# Meeting a Tryptophan Between Acids: Nanobody Variants Against a DUF2132 Domain

A tryptophan stands out at this site, a broad aromatic side chain with two glutamates right after it in the sequence. It belongs to the target, a DUF2132 domain-containing protein.

Target sequence: MPEFRSKDPLHGVTLERILVELVEFYGWEELARRVNVRVFQHDPTVPSGLKFLRKTPWAREKVEQLYRHMLREHPR

That tryptophan is Trp28. Around it lie Val20, Val23, Glu24, Phe25, Tyr26, Glu29, Glu30 and Val46 on helices, and Gly27 and His74 in loops. The surface is therefore part greasy, part acidic, with some exposed backbone.

The binder is a nanobody, which reaches its target mainly through three loops, CDR1, CDR2 and CDR3. Residues in both proteins are numbered sequentially along the chain shown.

Starting binder sequence: QVQLVESGGGLVQAGGSLRLSCAASGRTSSLNRMGWFRQAPGKEREFVAAINLQVGRTYYADSVKGRFTISRDNAKNTVYLQMNSLKPEDTAVYYCAAQRAGRPSVRSPDDYDYWGQGTQVTVSS

The predicted pose of the binder on its target:
Amino acid sequence: MPEFRSKDPLHGVTLERILVELVEFYGWEELARRVNVRVFQHDPTVPSGLKFLRKTPWAREKVEQLYRHMLREHPR
Amino acid sequence: QVQLVESGGGLVQAGGSLRLSCAASGRTSSLNRMGWFRQAPGKEREFVAAINLQVGRTYYADSVKGRFTISRDNAKNTVYLQMNSLKPEDTAVYYCAAQRAGRPSVRSPDDYDYWGQGTQVTVSS
Repeated sequence: MPEFRSKDPLHGVTLERILVELVEFYGWEELARRVNVRVFQHDPTVPSGLKFLRKTPWAREKVEQLYRHMLREHPR
Repeated sequence: QVQLVESGGGLVQAGGSLRLSCAASGRTSSLNRMGWFRQAPGKEREFVAAINLQVGRTYYADSVKGRFTISRDNAKNTVYLQMNSLKPEDTAVYYCAAQRAGRPSVRSPDDYDYWGQGTQVTVSS
């Protein structure tokens, strides 16, 4: 399913893909420090993180901003 | 602040198997990936395999794919390298290495923050 077009250059990138890539790059400990949500601190998993992010718009926005930051600083 | 100790090296006939272990101690919660590099006499250190400690993703050099398997036991802060179908070309000192979060390269030794002392693997014809 295509996402709505936005000013975000990440159009078409799923939230799940974003979270997996952030965890692969930062690890849960550093990710928890940068986004500072409890779901990332205690026995975090991708499914539990996604569930939280989908219902928590401010946290999702922080995760998406961190992903853009990661891509800017470490181009593929 | 992180120490890595390898074990399991030795002499083995071609076609044989060895299992290397690397135990990490100290501030291990800061580690993101662990892996193995090797260096044969007169050659540069080369990437062998790595595992992401957070998600379990594995990475292999083309020369070892299908023969070597990296795995982890996070409860013991230990990674293992199972080496099967060994060839004389696998003869080298094998180094365990670990990197903290935020390092961009899995395969470059320059991005690894901690190193073990190495363990010799010798594969005879």

All structures and binding verdicts here come from computation, not from experiment. The model finds no reliable placement for the starting binder. Each variant is compared with the reference, meaning the best design so far.

## N32V and Q54H

Problem: In CDR1, polar Asn32 becomes greasy valine; in CDR2, Gln54 becomes histidine, which carries a ring. Does the pair help the starting binder?

Solution: Yes, this variant is predicted to bind far better, and it becomes the reference. The old contacts are unknown. In the new model, His54 lies against the target's Val23, Gly27 and Trp28, and its side chain hydrogen-bonds to the backbone of Trp28. Val32 only grazes Glu24 through Gly27. An aromatic ring plausibly suits the surface beside Trp28, but the two swaps are not separated.

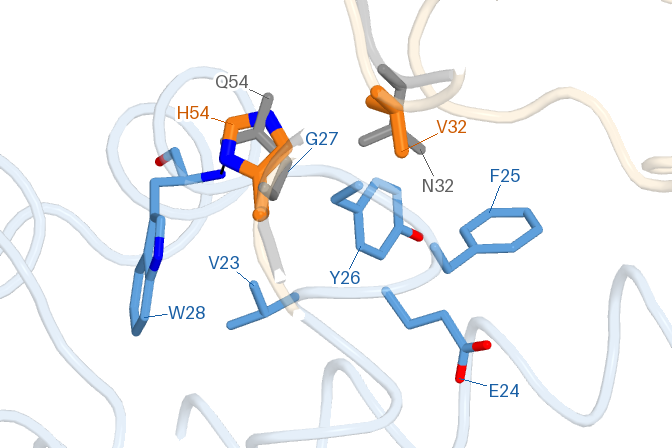
Close-up of N32V and Q54H, with the old side chains gray, the new ones orange, and the target's Val23, Glu24, Phe25, Tyr26, Gly27 and Trp28 blue. Here and below, any dashes link polar atoms that lie close in one sampled model; the text counts only contacts that most of the models share.

## R57M and Y59G

Problem: Two CDR2 side chains shrink or lose polarity: Arg57 becomes methionine and Tyr59 becomes glycine. Can the loop spare them both?

Solution: Predicted affinity falls sharply, so the reference stands. There, Arg57 forms a salt bridge with the target's Glu24, and Tyr59 hydrogen-bonds to the same residue. The variant has no dependable placement, so its new contacts cannot be read. Removing two polar partners of one acidic residue at once is a likely cause, though neither swap can be blamed alone.

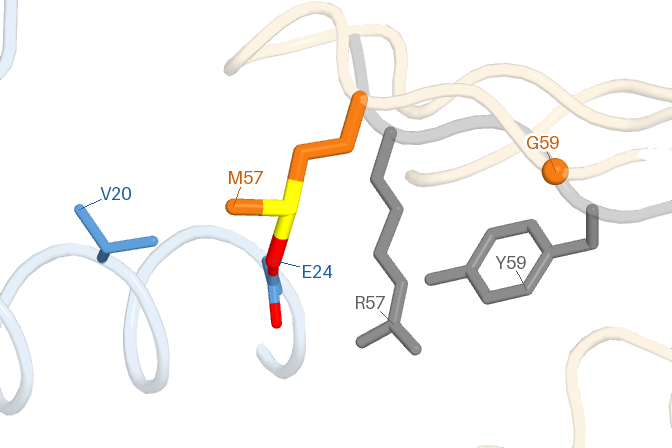
Close-up of R57M and Y59G, with the target's Val20 and Glu24.

## H54R and R57Y

Problem: Positive charge moves within CDR2, as His54 becomes arginine and Arg57 becomes tyrosine. Does the new arrangement work?

Solution: The modelled interaction gets much weaker, and the reference is kept. His54 had rested against the target's Val23, Gly27 and Trp28 while hydrogen-bonding to Trp28's backbone; Arg57 had paired with Glu24. The model no longer settles on a pose. A long, charged arginine may suit the greasy surface near Trp28 less well than histidine, but the paired swap leaves that open.

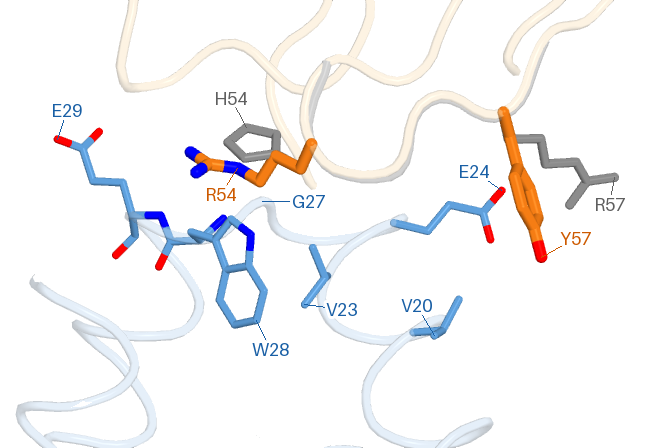
Close-up of H54R and R57Y, laid onto the earlier design's pose, with the target's Val20, Val23, Glu24, Gly27, Trp28 and Glu29.

## G102A

Problem: In CDR3, Gly102 gains a single methyl group by becoming alanine. Does so small an addition matter?

Solution: This swap is predicted to strengthen binding, and Ala102 joins the reference. Gly102 already shares a backbone-to-backbone hydrogen bond with the target's Phe25. Alanine keeps it and also rests against Phe25 and Tyr26. The added methyl probably helps by giving those aromatic residues a small greasy neighbor. Elsewhere, the binder's Arg27 now sits near the target's Arg33, a pairing of like charges.

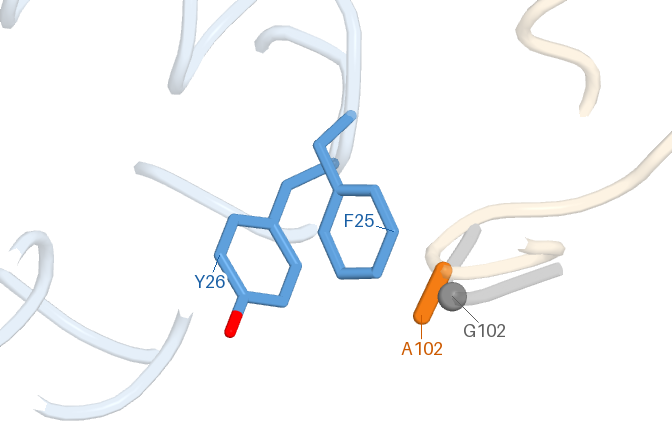
Close-up of G102A, with the target's Phe25 and Tyr26.

## R57I and A101G

Problem: CDR2's Arg57 gives up its charge to become isoleucine, while CDR3's Ala101 is trimmed to glycine. What do the two changes do together?

Solution: Predicted binding stays about level, and the reference is unchanged. Arg57's salt bridge with the target's Glu24 gives way to Ile57 lying against that same residue. Ala101 had rested on Tyr26 and Glu30, whereas Gly101 just brushes Phe25 and Tyr26. Ile57's bulk may partly make up for the lost charge pair, but one swap could also be masking the other.

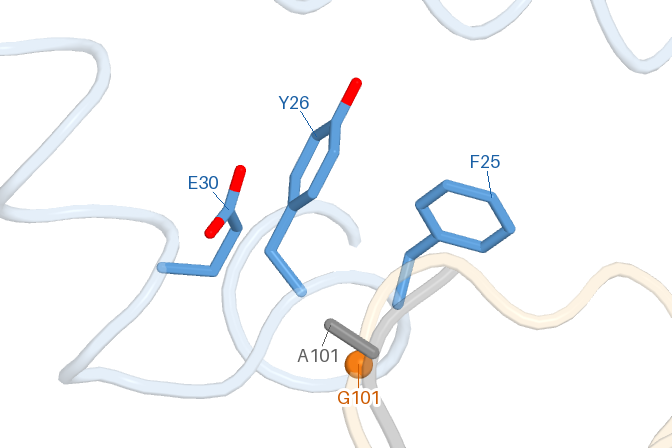
Close-up of A101G, with the target's Phe25, Tyr26 and Glu30.

## S29N and P104R

Problem: CDR1's Ser29 becomes the larger asparagine, and CDR3's Pro104 becomes positively charged arginine. Does the site accept both?

Solution: The pair is predicted to diminish binding, so neither swap is adopted. Ser29's hydrogen bond to the target's Glu29 fades to a slight touch from Asn29. Pro104 had lightly met Phe25 and His74; Arg104 lightly meets Pro75 instead. The like-charge approach of the binder's Arg27 to the target's Arg33 also disappears, which should help. Arginine may be a poorer neighbor for Phe25 than proline, but the contacts do not settle the matter.

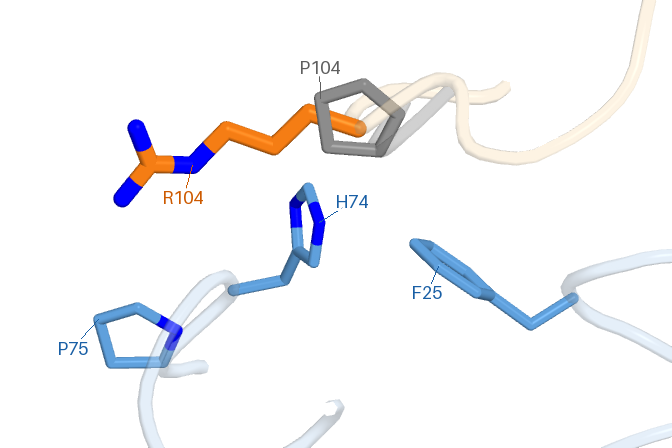
Close-up of P104R, with the target's Phe25, His74 and Pro75.

## R27K and S29K

Problem: Two CDR1 positions become lysine. At Arg27 the positive charge is kept; at Ser29 one is added. Is the extra charge useful?

Solution: There is no clear change in predicted affinity, and the reference remains. Lys27 has no lasting contact, so the uncomfortable closeness of the binder's Arg27 to the target's Arg33 is gone. Lys29 loses serine's hydrogen bond to the target's Glu29 and only skims it. A small relief and a small loss may cancel out, which would make this edge of CDR1 fairly tolerant.

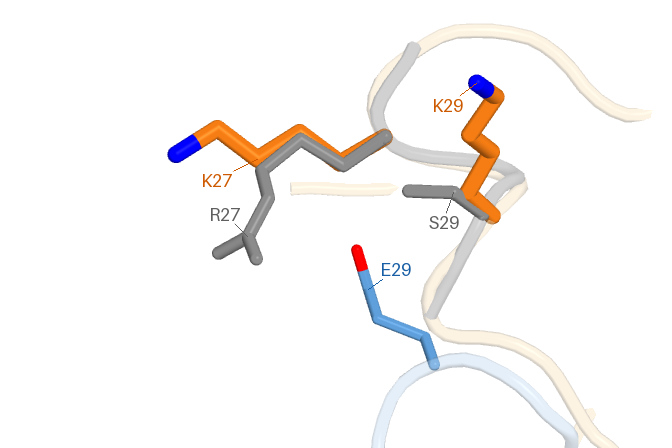
Close-up of R27K and S29K, with the target's Glu29.

## V55Y

Problem: Val55, a compact greasy residue in CDR2, becomes the much larger tyrosine. Does more surface mean more binding?

Solution: No, the modelled interaction gets weaker, and Val55 stays in the reference. Valine lies against the target's Val23 and Glu24. Tyrosine reaches Val20, Glu24 and Val46 but gives up Val23, while Arg57 gains contact with Glu24. The contact list does not shrink, so it cannot explain the drop. One plausible reason is size: the ring may need more room than this spot offers.

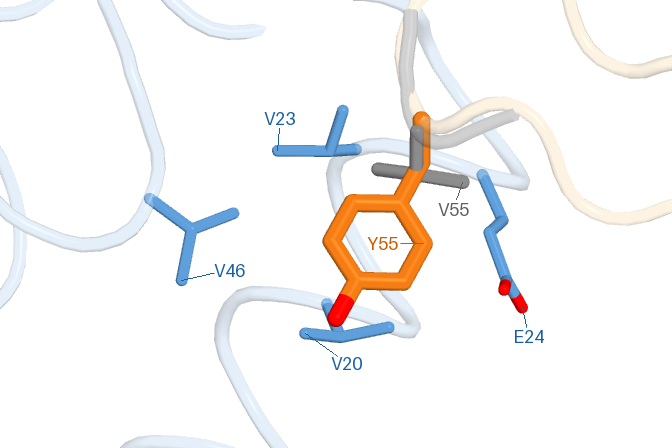
Close-up of V55Y, with the target's Val20, Val23, Glu24 and Val46.

## S30R

Problem: Small, neutral Ser30 in CDR1 becomes long, positively charged arginine. With glutamates on the target, does the charge find a partner?

Solution: It does not, and the variant is predicted to bind worse than the reference, which is retained. Ser30 had only a faint touch with the target's Glu29, and Arg30 holds no steady contact at all. The whole binder also takes up a different pose. Arginine's bulk may disturb the original fit, though the contacts alone cannot show this.

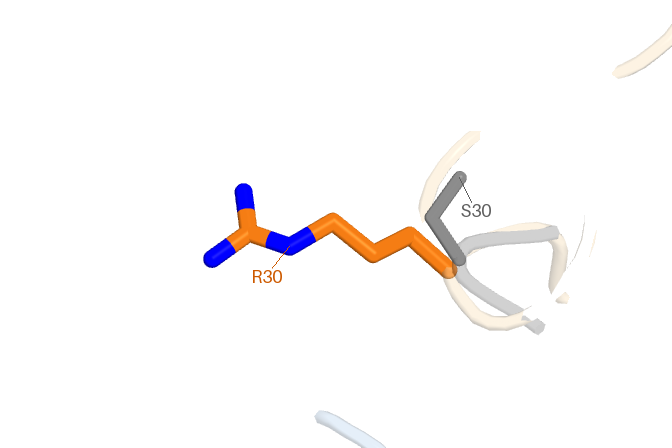
Close-up of S30R, with the old binder laid onto the new pose and no target residue close enough to be drawn.

## R33F and R57E

Problem: Two arginines are replaced, CDR1's Arg33 by aromatic phenylalanine and CDR2's Arg57 by negatively charged glutamate. Can the interface do without both positive charges?

Solution: Predicted affinity drops steeply, and the reference is untouched. Arg33's side chain had hydrogen-bonded to the backbone of the target's Glu24, and Arg57 had formed a salt bridge with that residue. No trustworthy pose remains. Taking two positive charges away from an acidic residue, and adding a negative one, is an unfavorable exchange on charge grounds. The share due to each swap is unknown.

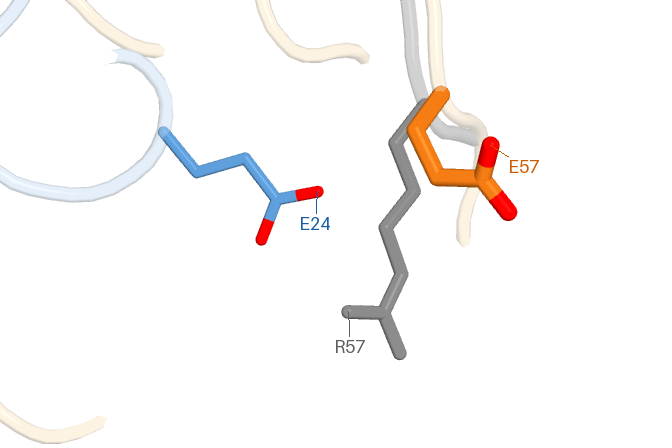
Close-up of R57E, laid onto the earlier design's pose, with the target's Glu24.

## R33K and N52T

Problem: Two conservative swaps arrive together. Arg33 in CDR1 becomes lysine, keeping its charge, and Asn52 in CDR2 becomes threonine, keeping some polarity. Is similar chemistry enough?

Solution: Not here: the pair is predicted to weaken binding, and the reference holds. Lys33 preserves the hydrogen bond to the backbone of the target's Glu24. Asn52 had bonded to that backbone too, while Thr52 bonds to Glu24 in another way and lies against it. Val55 and Arg57 gain contacts with Val20 and Glu24, but His54 loses its hydrogen bond to Trp28's backbone. That loss may contribute, though which swap causes it is unclear.

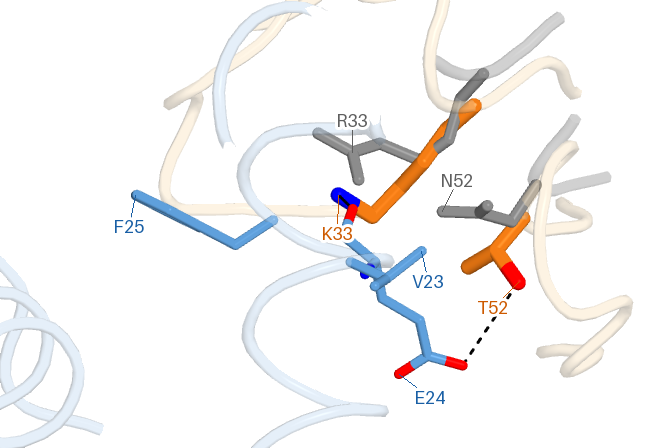
Close-up of R33K and N52T, with the target's Val23, Glu24 and Phe25.

## V32T and V55F

Problem: Val32 in CDR1 becomes the similarly sized but polar threonine, and Val55 in CDR2 becomes bulky, aromatic phenylalanine. How does the reference respond?

Solution: The variant is predicted to bind far worse and is set aside. Val32 had lightly touched the target from Val23 through Gly27, and Val55 had lain against Val23 and Glu24. The model now offers no firm placement. Phenylalanine, like tyrosine before it, may be too large for position 55, but the threonine swap could share the blame.

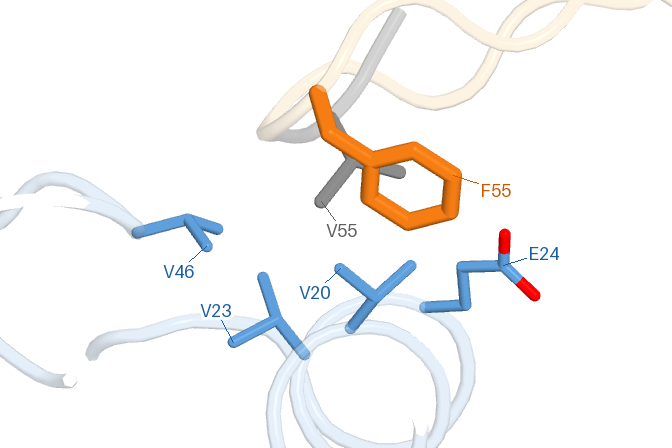
Close-up of V55F, laid onto the earlier design's pose, with the target's Val20, Val23, Glu24 and Val46.

## A102V

Problem: CDR3's Ala102 grows again, this time into branched valine. Does further greasy bulk continue the trend?

Solution: It does the reverse, as predicted binding weakens greatly and Ala102 is kept. Valine still rests against the target's Phe25 and Tyr26, but alanine's backbone-to-backbone hydrogen bond with Phe25 is lost. Valine's extra size probably keeps the loop from coming as close. This swap stands alone, so the result belongs to position 102.

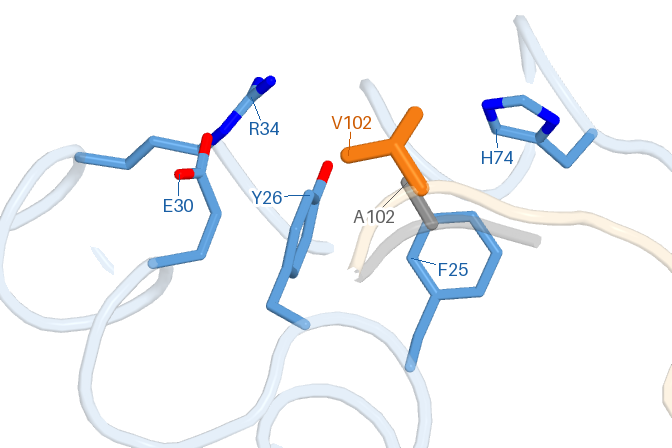
Close-up of A102V, with the target's Phe25, Tyr26, Glu30, Arg34 and His74.

## V55L and R57D

Problem: In CDR2, Val55 becomes slightly larger leucine, and Arg57 turns from positive to negative as aspartate. Can the loop absorb both?

Solution: The modelled interaction becomes far weaker, leaving the reference in place. Val55's contact with the target's Val23 and Glu24 can no longer be traced, nor can Arg57's salt bridge with Glu24, because the pose is unreliable. Aspartate would bring a negative charge toward an acidic residue, a likely source of repulsion. Leucine's part remains unresolved.

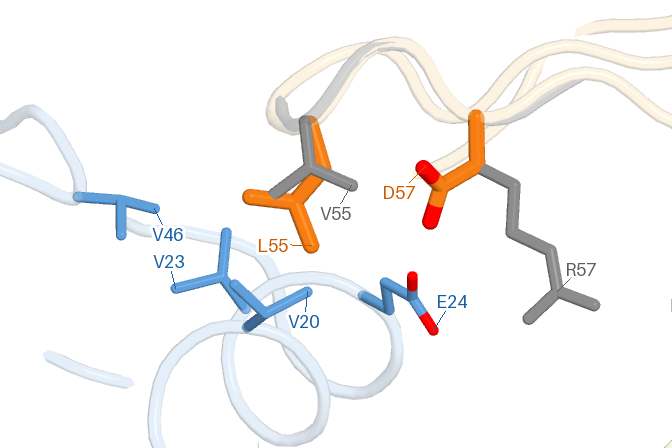
Close-up of V55L and R57D, laid onto the earlier design's pose, with the target's Val20, Val23, Glu24 and Val46.

## S30R and A101I

Problem: Arginine returns at CDR1's position 30, now alongside a change of CDR3's small Ala101 to bulky isoleucine. Does the combination behave differently?

Solution: Predicted affinity again falls, this time by a wide margin, and the reference stays. Arg30 now forms a salt bridge with the target's Glu30, lies against Glu29 and bonds to it through its own backbone, yet it also nears the target's Arg33. Ile101 leans on Phe25 rather than Tyr26 and Glu30. Meanwhile, the binder's Arg33 and His54 lose their hydrogen bonds to the backbones of Glu24 and Trp28. New contacts at the edge probably do not repay those losses.

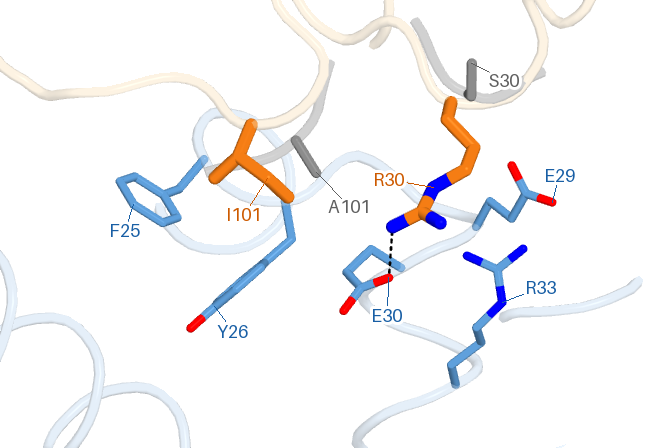
Close-up of S30R and A101I, with the target's Phe25, Tyr26, Glu29, Glu30 and Arg33.

## V32N and R57I

Problem: CDR1's Val32 returns to the starting asparagine, and CDR2's Arg57 becomes isoleucine. What happens when polarity rises in one loop and charge leaves the other?

Solution: The pair is predicted to boost binding, and both swaps enter the reference. Val32's light touches become side-chain hydrogen bonds from Asn32 to the backbones of the target's Glu24 and Phe25. Arg57's salt bridge with Glu24 is lost, and Ile57 merely skims Val20 and Glu24. Arg33 now makes a salt bridge with Glu24 in place of its backbone bond, and Asn52 gains a hydrogen bond to Glu24. His54 loses its bond to Trp28's backbone. Asparagine's polarity plausibly suits exposed backbone, but the gain belongs to the pair.

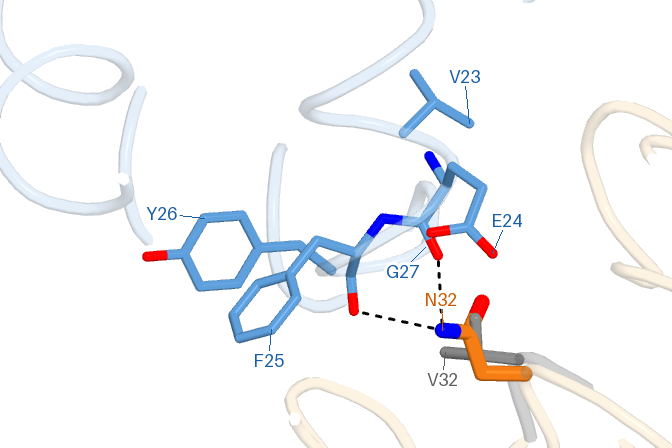
Close-up of V32N, with the target's Val23, Glu24, Phe25, Tyr26 and Gly27.

## S30H and R33M

Problem: Both swaps fall in CDR1: Ser30 becomes histidine, and Arg33 becomes uncharged methionine. Can the updated reference tolerate them?

Solution: No, the variant is predicted to bind much worse and is not carried forward. His30 touches the target's Glu29 as faintly as serine did. Met33 keeps no steady contact, so Arg33's salt bridge with Glu24 is gone, along with Asn52's hydrogen bond to Glu24. Losing the positive charge beside an acid is the likeliest reason, although His30 is not ruled out.

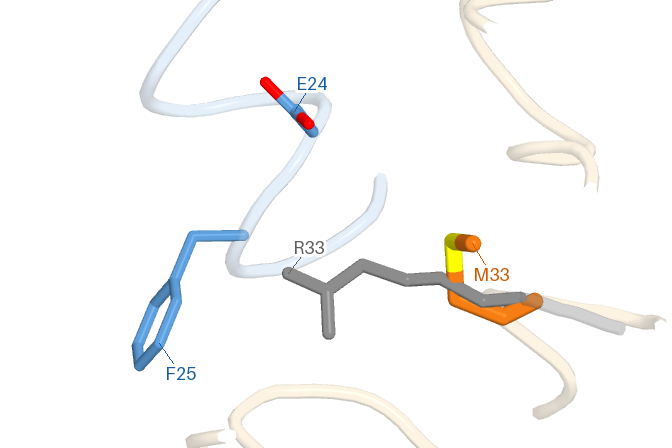
Close-up of R33M, with the target's Glu24 and Phe25.

## R33K

Problem: Arg33 becomes lysine with no other change. Is a positive charge in CDR1 all that the position requires?

Solution: Apparently not, since this single swap is predicted to diminish binding severely, and Arg33 remains. Lysine keeps the salt bridge with the target's Glu24 and even hydrogen-bonds to its backbone. What disappears is Asn52's hydrogen bond to Glu24. Arginine's larger charged group may support the neighboring contacts better, but the listed contacts do not fully account for so large a drop.

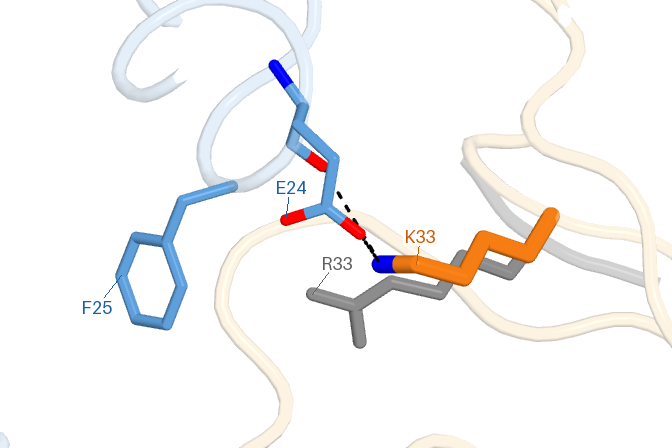
Close-up of R33K, with the target's Glu24 and Phe25.

## The best design

The overall best is the V32N and R57I variant. Compared with the starting binder, it carries Q54H, R57I and G102A, with Asn32 restored. It is predicted to bind far better than the start, and the model has moderate confidence in its interface.

Final binder sequence: QVQLVESGGGLVQAGGSLRLSCAASGRTSSLNRMGWFRQAPGKEREFVAAINLHVGITYYADSVKGRFTISRDNAKNTVYLQMNSLKPEDTAVYYCAAQRAARPSVRSPDDYDYWGQGTQVTVSS

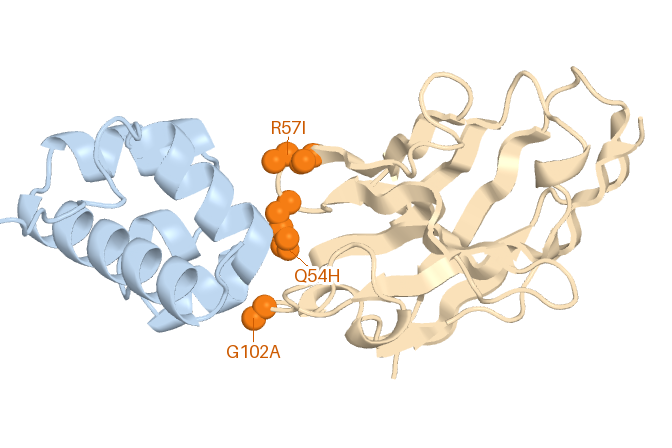
The whole final complex, with the target pale blue, the binder pale orange, and the side chains that differ from the start shown as orange spheres.

## What this target wants from a binder

The predictions favor a binder that meets Glu24 with several polar groups. Arg33 is the clearest: every replacement tried there came with a loss, and lysine failed even on its own. Asn52 and Tyr59 also bond to Glu24, so polar side chains look sensible, though their replacements were tested only in pairs. At position 32, asparagine can reach the backbones of Glu24 and Phe25, and its return came with a gain shared with R57I.

The greasy side of the site appears to favor close, modest contacts. Position 102 wants alanine: glycine is predicted to be weaker, and valine much weaker. Position 55 favors compact valine, as tyrosine alone lowers predicted binding, and phenylalanine and leucine appear only in losing pairs. His54 seems a good match for Val23, Gly27 and Trp28, but its benefit was never isolated. Ala101 rests on Tyr26; the glycine pair held level, while the isoleucine pair did badly.

Position 57 is more forgiving than its salt bridge suggests, since isoleucine appears in both a level pair and a winning one. Negative residues there, facing Glu24, appear only in heavy losses and are best avoided. Arginine at position 30 is also unpromising, despite the nearby acids. The broader lesson is that the predictions reward preserving the contacts around Glu24, Phe25 and Trp28 over adding bulk or charge at the edge.